# A nanobody against a Methylobacteriaceae protein

The target, annotated as an anaerobic, typically selenocysteine-containing protein from Methylobacteriaceae: MLRHAPLGLGLMTILFAQAAAAQGKPDTPPKSASMPSVELKITKQDGKAVCSPTELRLAANSNVTINIISQSDSPVMLTSLNQFKNDQILHHDGDLAHAASGDGYTVKQNGKGVLKLRTLAAGEQEYGCASINNQKEVFRGKLILSPPSE

The starting nanobody: EVQLVESGGGVVQPGGSLRLSCAASGFTISRYDMYWYRQAAGIERELIASIFTDGDTYYVDSVKGRFTISRDNSENTMYLQMNSLRAEDTGLYYCARSKNLFLLLFFGGKKGFDYWGQGTLVTVSS

The two are predicted to dock like this:
């Protein structure tokens, strides 16, 4: 009945660990030096936002940085089925307006941003974007999560 | 319950000014991207201005320099200051809040913005 101590104690059952944190023992170095980085580029073609790459490939179950560069003269809404949900976002910076729905961002016109996220398990899901002033013409791509190599 | 109520429309001469209000209830406006749209007769609604959660703004070219979007978080109200009004600014003005980006984009303009106001009419006549 430890209202505060095990609140989350980390970790009472082990899971704990866990407070001596034995699990995941810190022999493994921080992953920051191995964090993959990818670019997502936004252009506008005939009034329609186009996001590149069409297949956005990320390492699964990893901390990943996405560098976003927009060459659109209007803001562009960017979303995915699950990967851009708030629970997966570690940090965002730059010309990104956070969507209150918690499932994406509006990238400001001609803006640059950084999105750091914890990727989901291996698999595929849809991601897409559309210009704020042409929301009927949606670019649809794939977000592909693959196990980290080696 | 989410509600948006626009007000402040009216009849003005070209070159005149109006200030529109969008009173929000059921949510905190500073936590959402908010939009102003207008609809002229025979034309689909068009985006004219946005204010983002961080306070930055966007304007379409036809109103840039003449319109200013802002919000007052203590009143939970968004505003559109419209100056140098022209006949082509005549229309019904709506405020809007997005519900969910994935649904908006992937299930499309059927349920894109869940929350719209009723609109306020602006008539610019000479």
């Amino acid at each position: 009945m430890l209202r505060h101590a095990p609140l989350g104690l980390g970790l009472m059952t082990i899971l704990f660990a866990q407070a001596a944190a034995a699990q995941g023992k810190p022999d493994t170095p921080p992953k920051s030096a191995s964090m993959p980085s990818v670019e997502l580029k936004i252009t506008k073609q005939d009034g329609k936002a186009v996001c590149s790459p069409t297949e956005l490939r990320l390492a699964a179950n990893s901390n990943v940085t996405i560098n976003i560069i927009s060459q659109s003269d209007s803001p562009v809404m960017l979303t995915s089925l699950n990967q851009f949900k708030n629970d997966q976002i570690l940090h965002h910076d730059g010309d990104l307006a956070h969507a209150a729905s918690g499932d994406g961002y509006t990238v400001k016109q001609n803006g640059k941003g950084v999105l750091k996220l914890r990727t989901l398990a291996a698999g595929e899901q849809e991601y897409g974007c559309a210009s704020i002033n042409n929301q009927k013409e949606v670019f649809r791509g794939k977000l592909i999560l693959s196990p980290p190599s080696e | 319950e989410v509600q948006l109520v626009e007000s402040g429309g009216g009849v003005v001469q070209p070159g005149g000014s109006l200030r529109l209000s969008c009173a929000a209830s059921g949510f905190t406006i500073s936590r959402y991207d908010m939009y102003w749209y207008r609809q002229a007769a025979g034309i689909e609604r068009e985006l004219i201005a946005s204010i983002f959660t961080d306070g930055d703004t966007y304007y379409v070219d036809s109103v840039k320099g003449r319109f200013t979007i802002s919000r007052d978080n203590s009143e939970n109200t968004m505003y559109l200051q419209m100056n140098s009004l022209r006949a082509e600014d005549t229309g019904l003005y709506y405020c809007a809040r997005s519900k969910n980006l994935f649904l908006l984009l992937f299930f499309g303009g059927k349920k894109g913005f869940d929350y719209w106001g009723q609109g306020t009419l602006v008539t610019v006549s000479s």

The site combines target strands carrying Met77, Thr79, Thr106 and Glu126 to Ala130 with loops bearing Ser101, Asp103, Lys108 and Ile132. The nanobody initially lays a hydrophobic CDR3 across the strands, while CDR2 meets target Pro75, Lys108 and Ile132. Numbering is sequential along each chain, not by an antibody scheme.

Every structure and outcome here is computed, and nothing is measured. Each step modifies the parent, the best design so far.

## The CDR2 face and its polar surroundings

The first step, D54L/N100I, underperforms in silico. In the parent, CDR2 Asp54 forms a salt bridge with target Lys108, and CDR3 Asn100 hydrogen-bonds to target Asp103. Aliphatic side chains can do neither, but the variant cannot be placed reliably, and neither substitution is isolated.

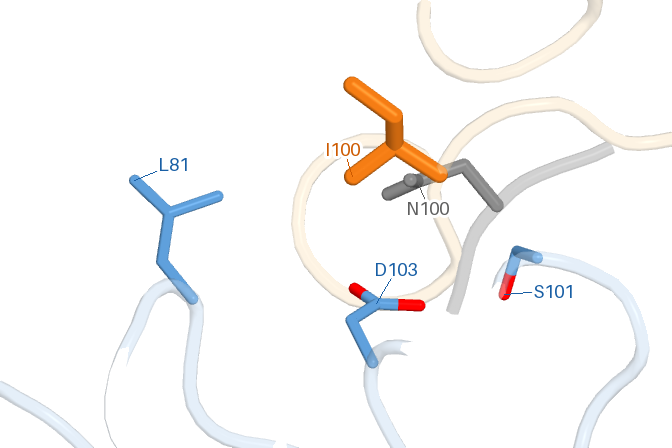
N100I, with the old side chain gray, the new one orange, and target Leu81, Ser101 and Asp103 blue. Here and below, any dashes link polar atoms that lie close in one sampled model; the discussion ignores those that don't recur across predictions.

R31A/Y58N performs about as well as the parent. CDR1 position 31 only grazes target Ala100 either way. In CDR2, Asn58 gives up the tyrosine's packing against target Ser74 and Pro75 but keeps the Ile132 contact and the Asn133 hydrogen bond, so the ring seems dispensable here.

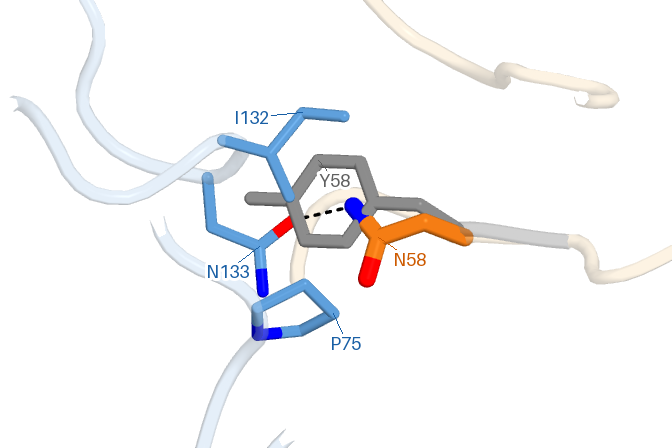
Y58N near target Pro75, Ile132 and Asn133, with the old binder overlaid on the new pose.

With F52V/Y58R, the design underperforms. Both CDR2 rings normally rest against target Pro75 and Ile132. Valine has less reach, and arginine brings positive charge near target Lys108. Either could hurt, though no dependable pose emerges to show how.

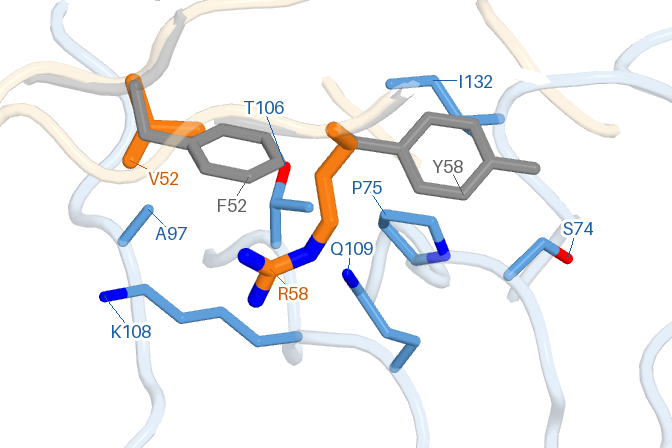
F52V/Y58R laid onto the parent's pose, near target Pro75, Lys108 and Ile132.

D56E/N100V makes little difference. In CDR2, the longer Glu56 preserves the salt bridge to target Lys108. Binder Val100 gives up the hydrogen bond to target Asp103 without evident net cost.

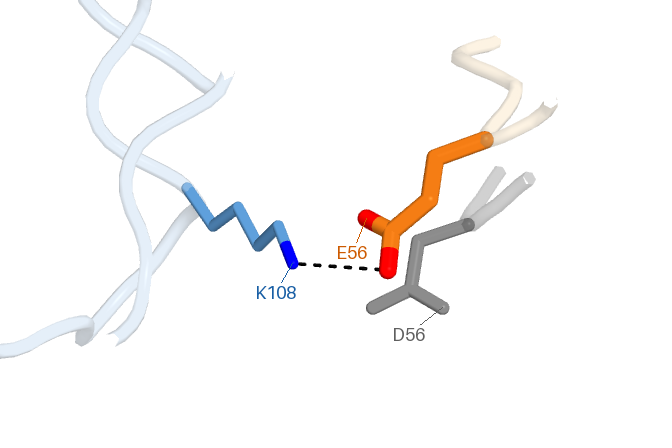
D56E beside target Lys108.

N100S alone also matches the parent. Serine's hydroxyl takes over the amide's hydrogen bond to target Asp103, a conservative exchange.

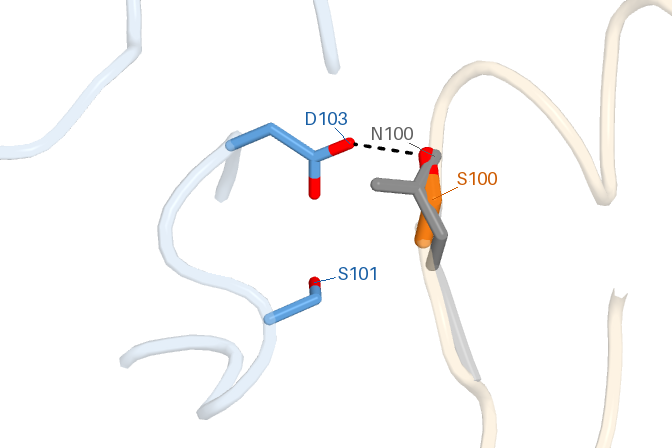
N100S beside target Ser101 and Asp103.

D33P/T53I underperforms in silico. CDR1 Asp33 and CDR2 Thr53 only brush the target around His98, so lost contacts explain little. Proline may distort CDR1, but the variant gives no trustworthy pose. The starting design remains the parent.

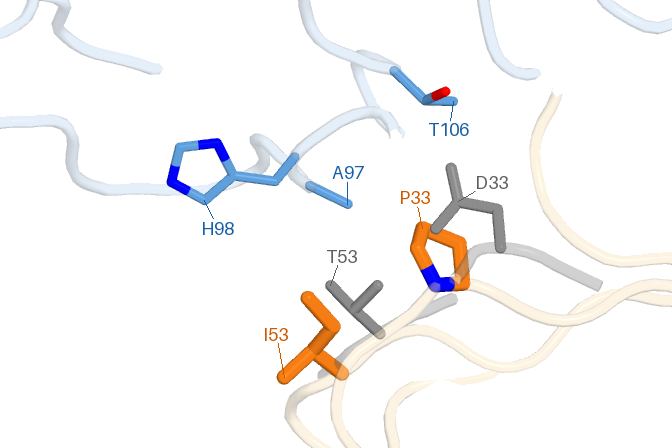
D33P/T53I near target Ala97, His98 and Thr106.

## The base and body of CDR3

S98L outperforms the parent in silico by a wide margin. At the base of CDR3, Ser98 has no consistent partner, whereas leucine reaches target Ser101. One contact hardly explains so large a gain, and the added bulk may also help seat the loop. This variant becomes the parent.

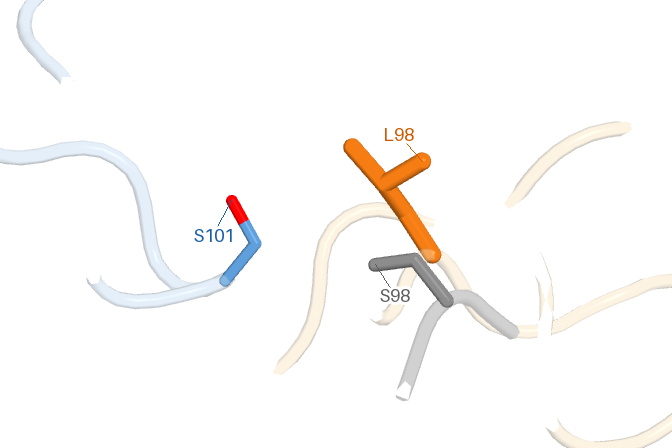
S98L beside target Ser101, with the old binder overlaid on the new pose.

L105H/F106E underperforms badly. Binder Leu105 normally covers target Met77, Ala130 and Val138, while Phe106 lies along target Glu126 to Gly128. In the shifted pose, histidine merely skims the surface and glutamate finds no stable partner. Polar replacements probably suit this largely nonpolar patch poorly, and target Glu126 may repel the new acid.

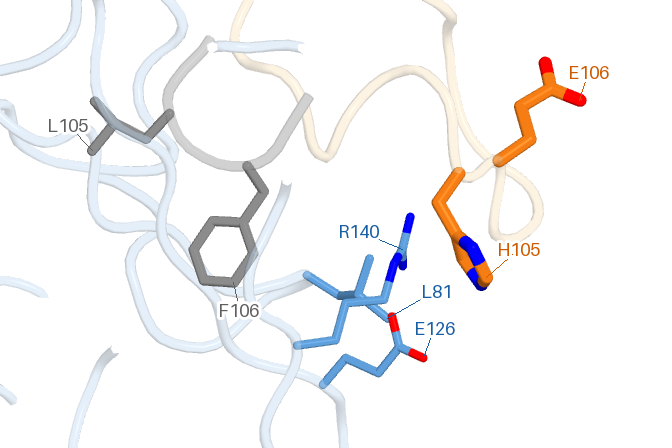
L105H/F106E near target Leu81, Glu126 and Arg140, with the old binder overlaid on the new pose.

## Positions 33 and 58 and the CDR3 contacts

D33N underperforms the parent. CDR1 Asn33 gains a hydrogen bond to the backbone of target His98, while binder Leu98 leaves target Ser101. An added hydrogen bond evidently need not improve the whole interface.

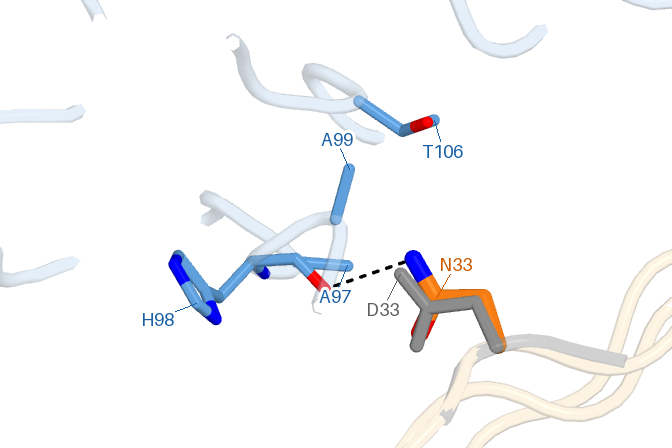
D33N near target His98 and Thr106, with the old binder overlaid on the new pose.

With Y58D, the design underperforms severely in silico. This CDR2 position trades packing against target Ile132 and Asn133 for a hydrogen bond to the Gln109 backbone. The pose moves, separating binder Phe52 from target Ile132 and breaking binder Phe106's backbone bond to target Arg140. Those losses plausibly outweigh the gain.

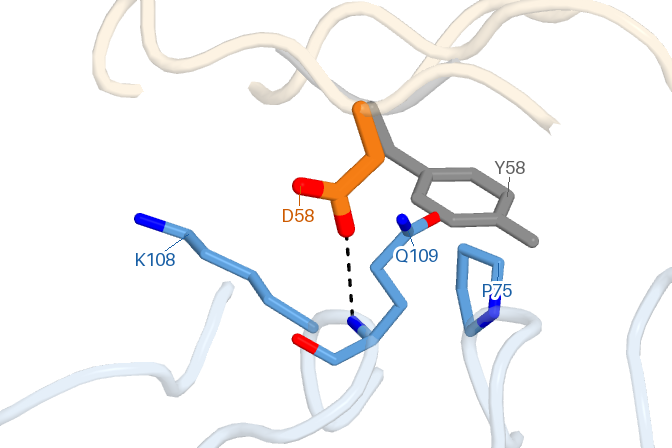
Y58D near target Pro75, Lys108 and Gln109, with the old binder overlaid on the new pose.

L98N/F102L comes out level and is not kept. In CDR3, Asn98 makes only glancing contact, while Leu102 retains target Leu81 and a backbone bond to Asp103 but loses Thr79. The pose shifts and binder Leu105 leaves its hydrophobic patch. The contacts do not readily explain why this costs so little.

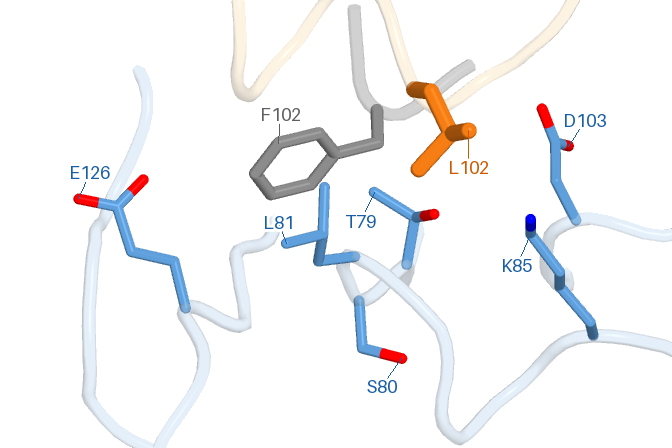
F102L among target Thr79, Leu81 and Asp103.

D33T underperforms in silico. The branched threonine sits loosely by target Ala97 and His98, while binder Phe52 and Tyr58 lose their packing against target Ile132 and Asn133, respectively. The harm may therefore pass indirectly from CDR1 to CDR2.

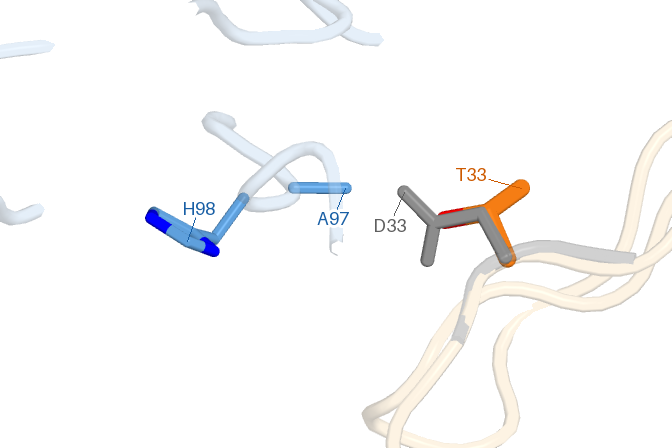
D33T near target Ala97 and His98, with the old binder overlaid on the new pose.

N100S/F102Y outperforms the parent and replaces it. Binder Ser100 restores a hydrogen bond to target Asp103 that Asn100 no longer makes in the parent. Binder Tyr102 keeps the backbone bonds to target Thr79 and Asp103, and neighbouring CDR3 leucines add packing against target Ala99, Met77 and Thr79. N100S alone is neutral in the starting background, so the gain cannot be assigned to either substitution.

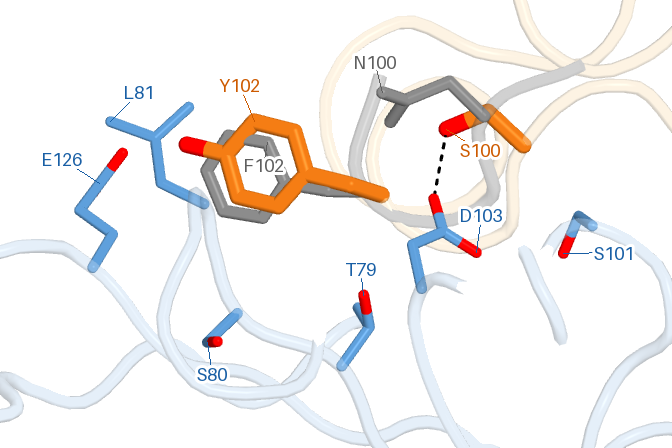
N100S/F102Y among target Thr79, Leu81, Ser101 and Asp103.

Y58E/L98V underperforms by a large margin. Binder Glu58 still touches target Pro75 and Ile132 but loses the Asn133 hydrogen bond, and the shorter Val98 scarcely reaches target Ser101. A charge against nonpolar side chains and looser CDR3 packing could both contribute.

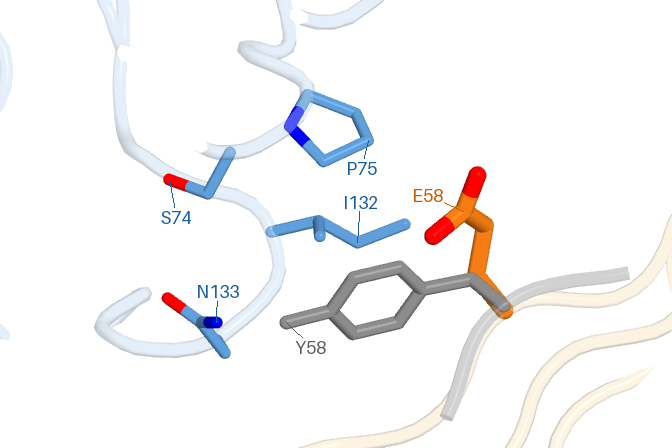
Y58E near target Pro75, Ile132 and Asn133.

S50D/Y102V roughly ties with the parent, which stays. CDR2 Asp50 settles against target Ile132, which serine only grazes. CDR3 Val102 loses target Thr79 but, like leucine earlier, keeps Leu81 and the Asp103 backbone bond, suggesting that a smaller hydrophobe can serve.

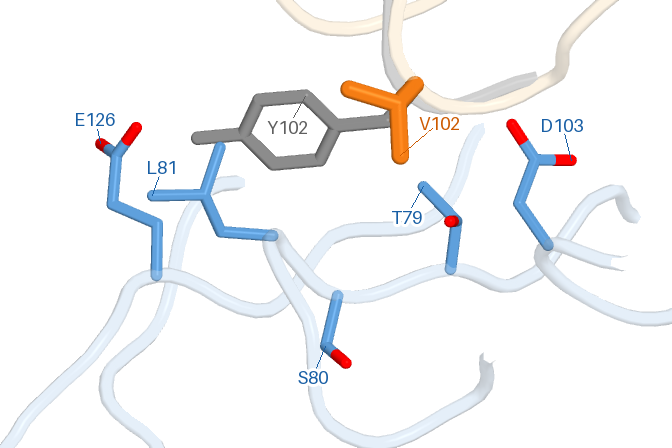
Y102V among target Thr79, Leu81 and Asp103.

D33N/Y58D outperforms in silico and is carried forward, although each substitution alone underperforms an earlier parent. The nanobody resettles, with Asn33 hydrogen-bonding to target Thr106, Asp58 to the backbone of target Gln109, and framework Tyr37 to the backbone of target Ile132. Binder Ser100 releases target Asp103. The pair may support a pose that neither sustains alone, but the intervening N100S/F102Y could also matter.

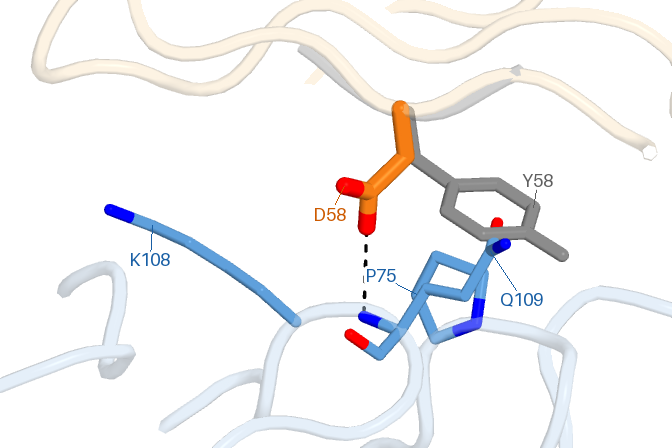
Y58D near target Pro75, Lys108 and Gln109, with the old binder overlaid on the new pose.

## CDR3 at target Leu81 and Arg140

Y102S/L105K underperforms the parent. Binder Tyr102 lies against target Leu81, Lys85 and Asp103 and hydrogen-bonds to the Leu81 backbone, whereas serine only brushes Asp103. Binder Lys105 loses the leucine's hold on target Arg140, perhaps through charge repulsion, and neighbouring Phe106 loses its packing too.

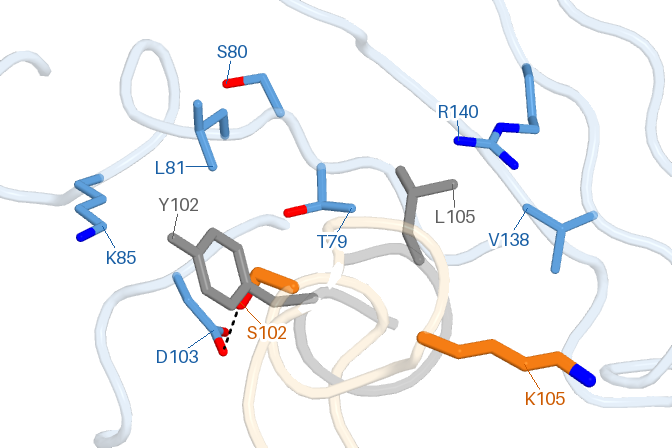
Y102S/L105K near target Leu81, Lys85, Asp103 and Arg140.

## The whole interface

The best design carries D33N/Y58D/S98L/N100S/F102Y, has a confidently predicted interface and far outperforms the start in silico: EVQLVESGGGVVQPGGSLRLSCAASGFTISRYNMYWYRQAAGIERELIASIFTDGDTDYVDSVKGRFTISRDNSENTMYLQMNSLRAEDTGLYYCARLKSLYLLLFFGGKKGFDYWGQGTLVTVSS

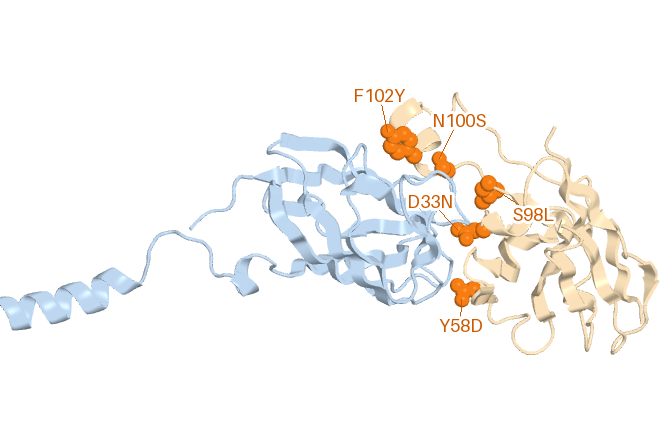
The final complex, with the target pale blue, the binder pale orange and side chains that differ from the start as orange spheres.

The predictions favor a hydrophobic CDR3 over the target's strands. In the final model, binder Leu101 covers target Met77, Ala130 and Val138, Leu105 meets target Arg140, and Tyr102 and Phe106 both contact target Leu81. Binder position 102 appears to accept aromatic or aliphatic side chains. Leucine at binder position 98, finally against target Ile132 and Gln135, gives the clearest single gain, although asparagine is tolerated alongside F102L.

Beside CDR3, the favored designs keep binder Phe52 by target Pro75 and acids at binder positions 54 and 56 for target Lys108. Binder Asn33 and Asp58 supply hydrogen bonds to target Thr106 and Gln109, but are favored only as a pair in the later background.

The models disfavor variants that put polar or charged residues into the hydrophobic set at binder positions 102, 105 and 106, remove both CDR2 rings, or change Asp33 alone. A new hydrogen bond is best judged together with the packing gained or lost as the nanobody moves.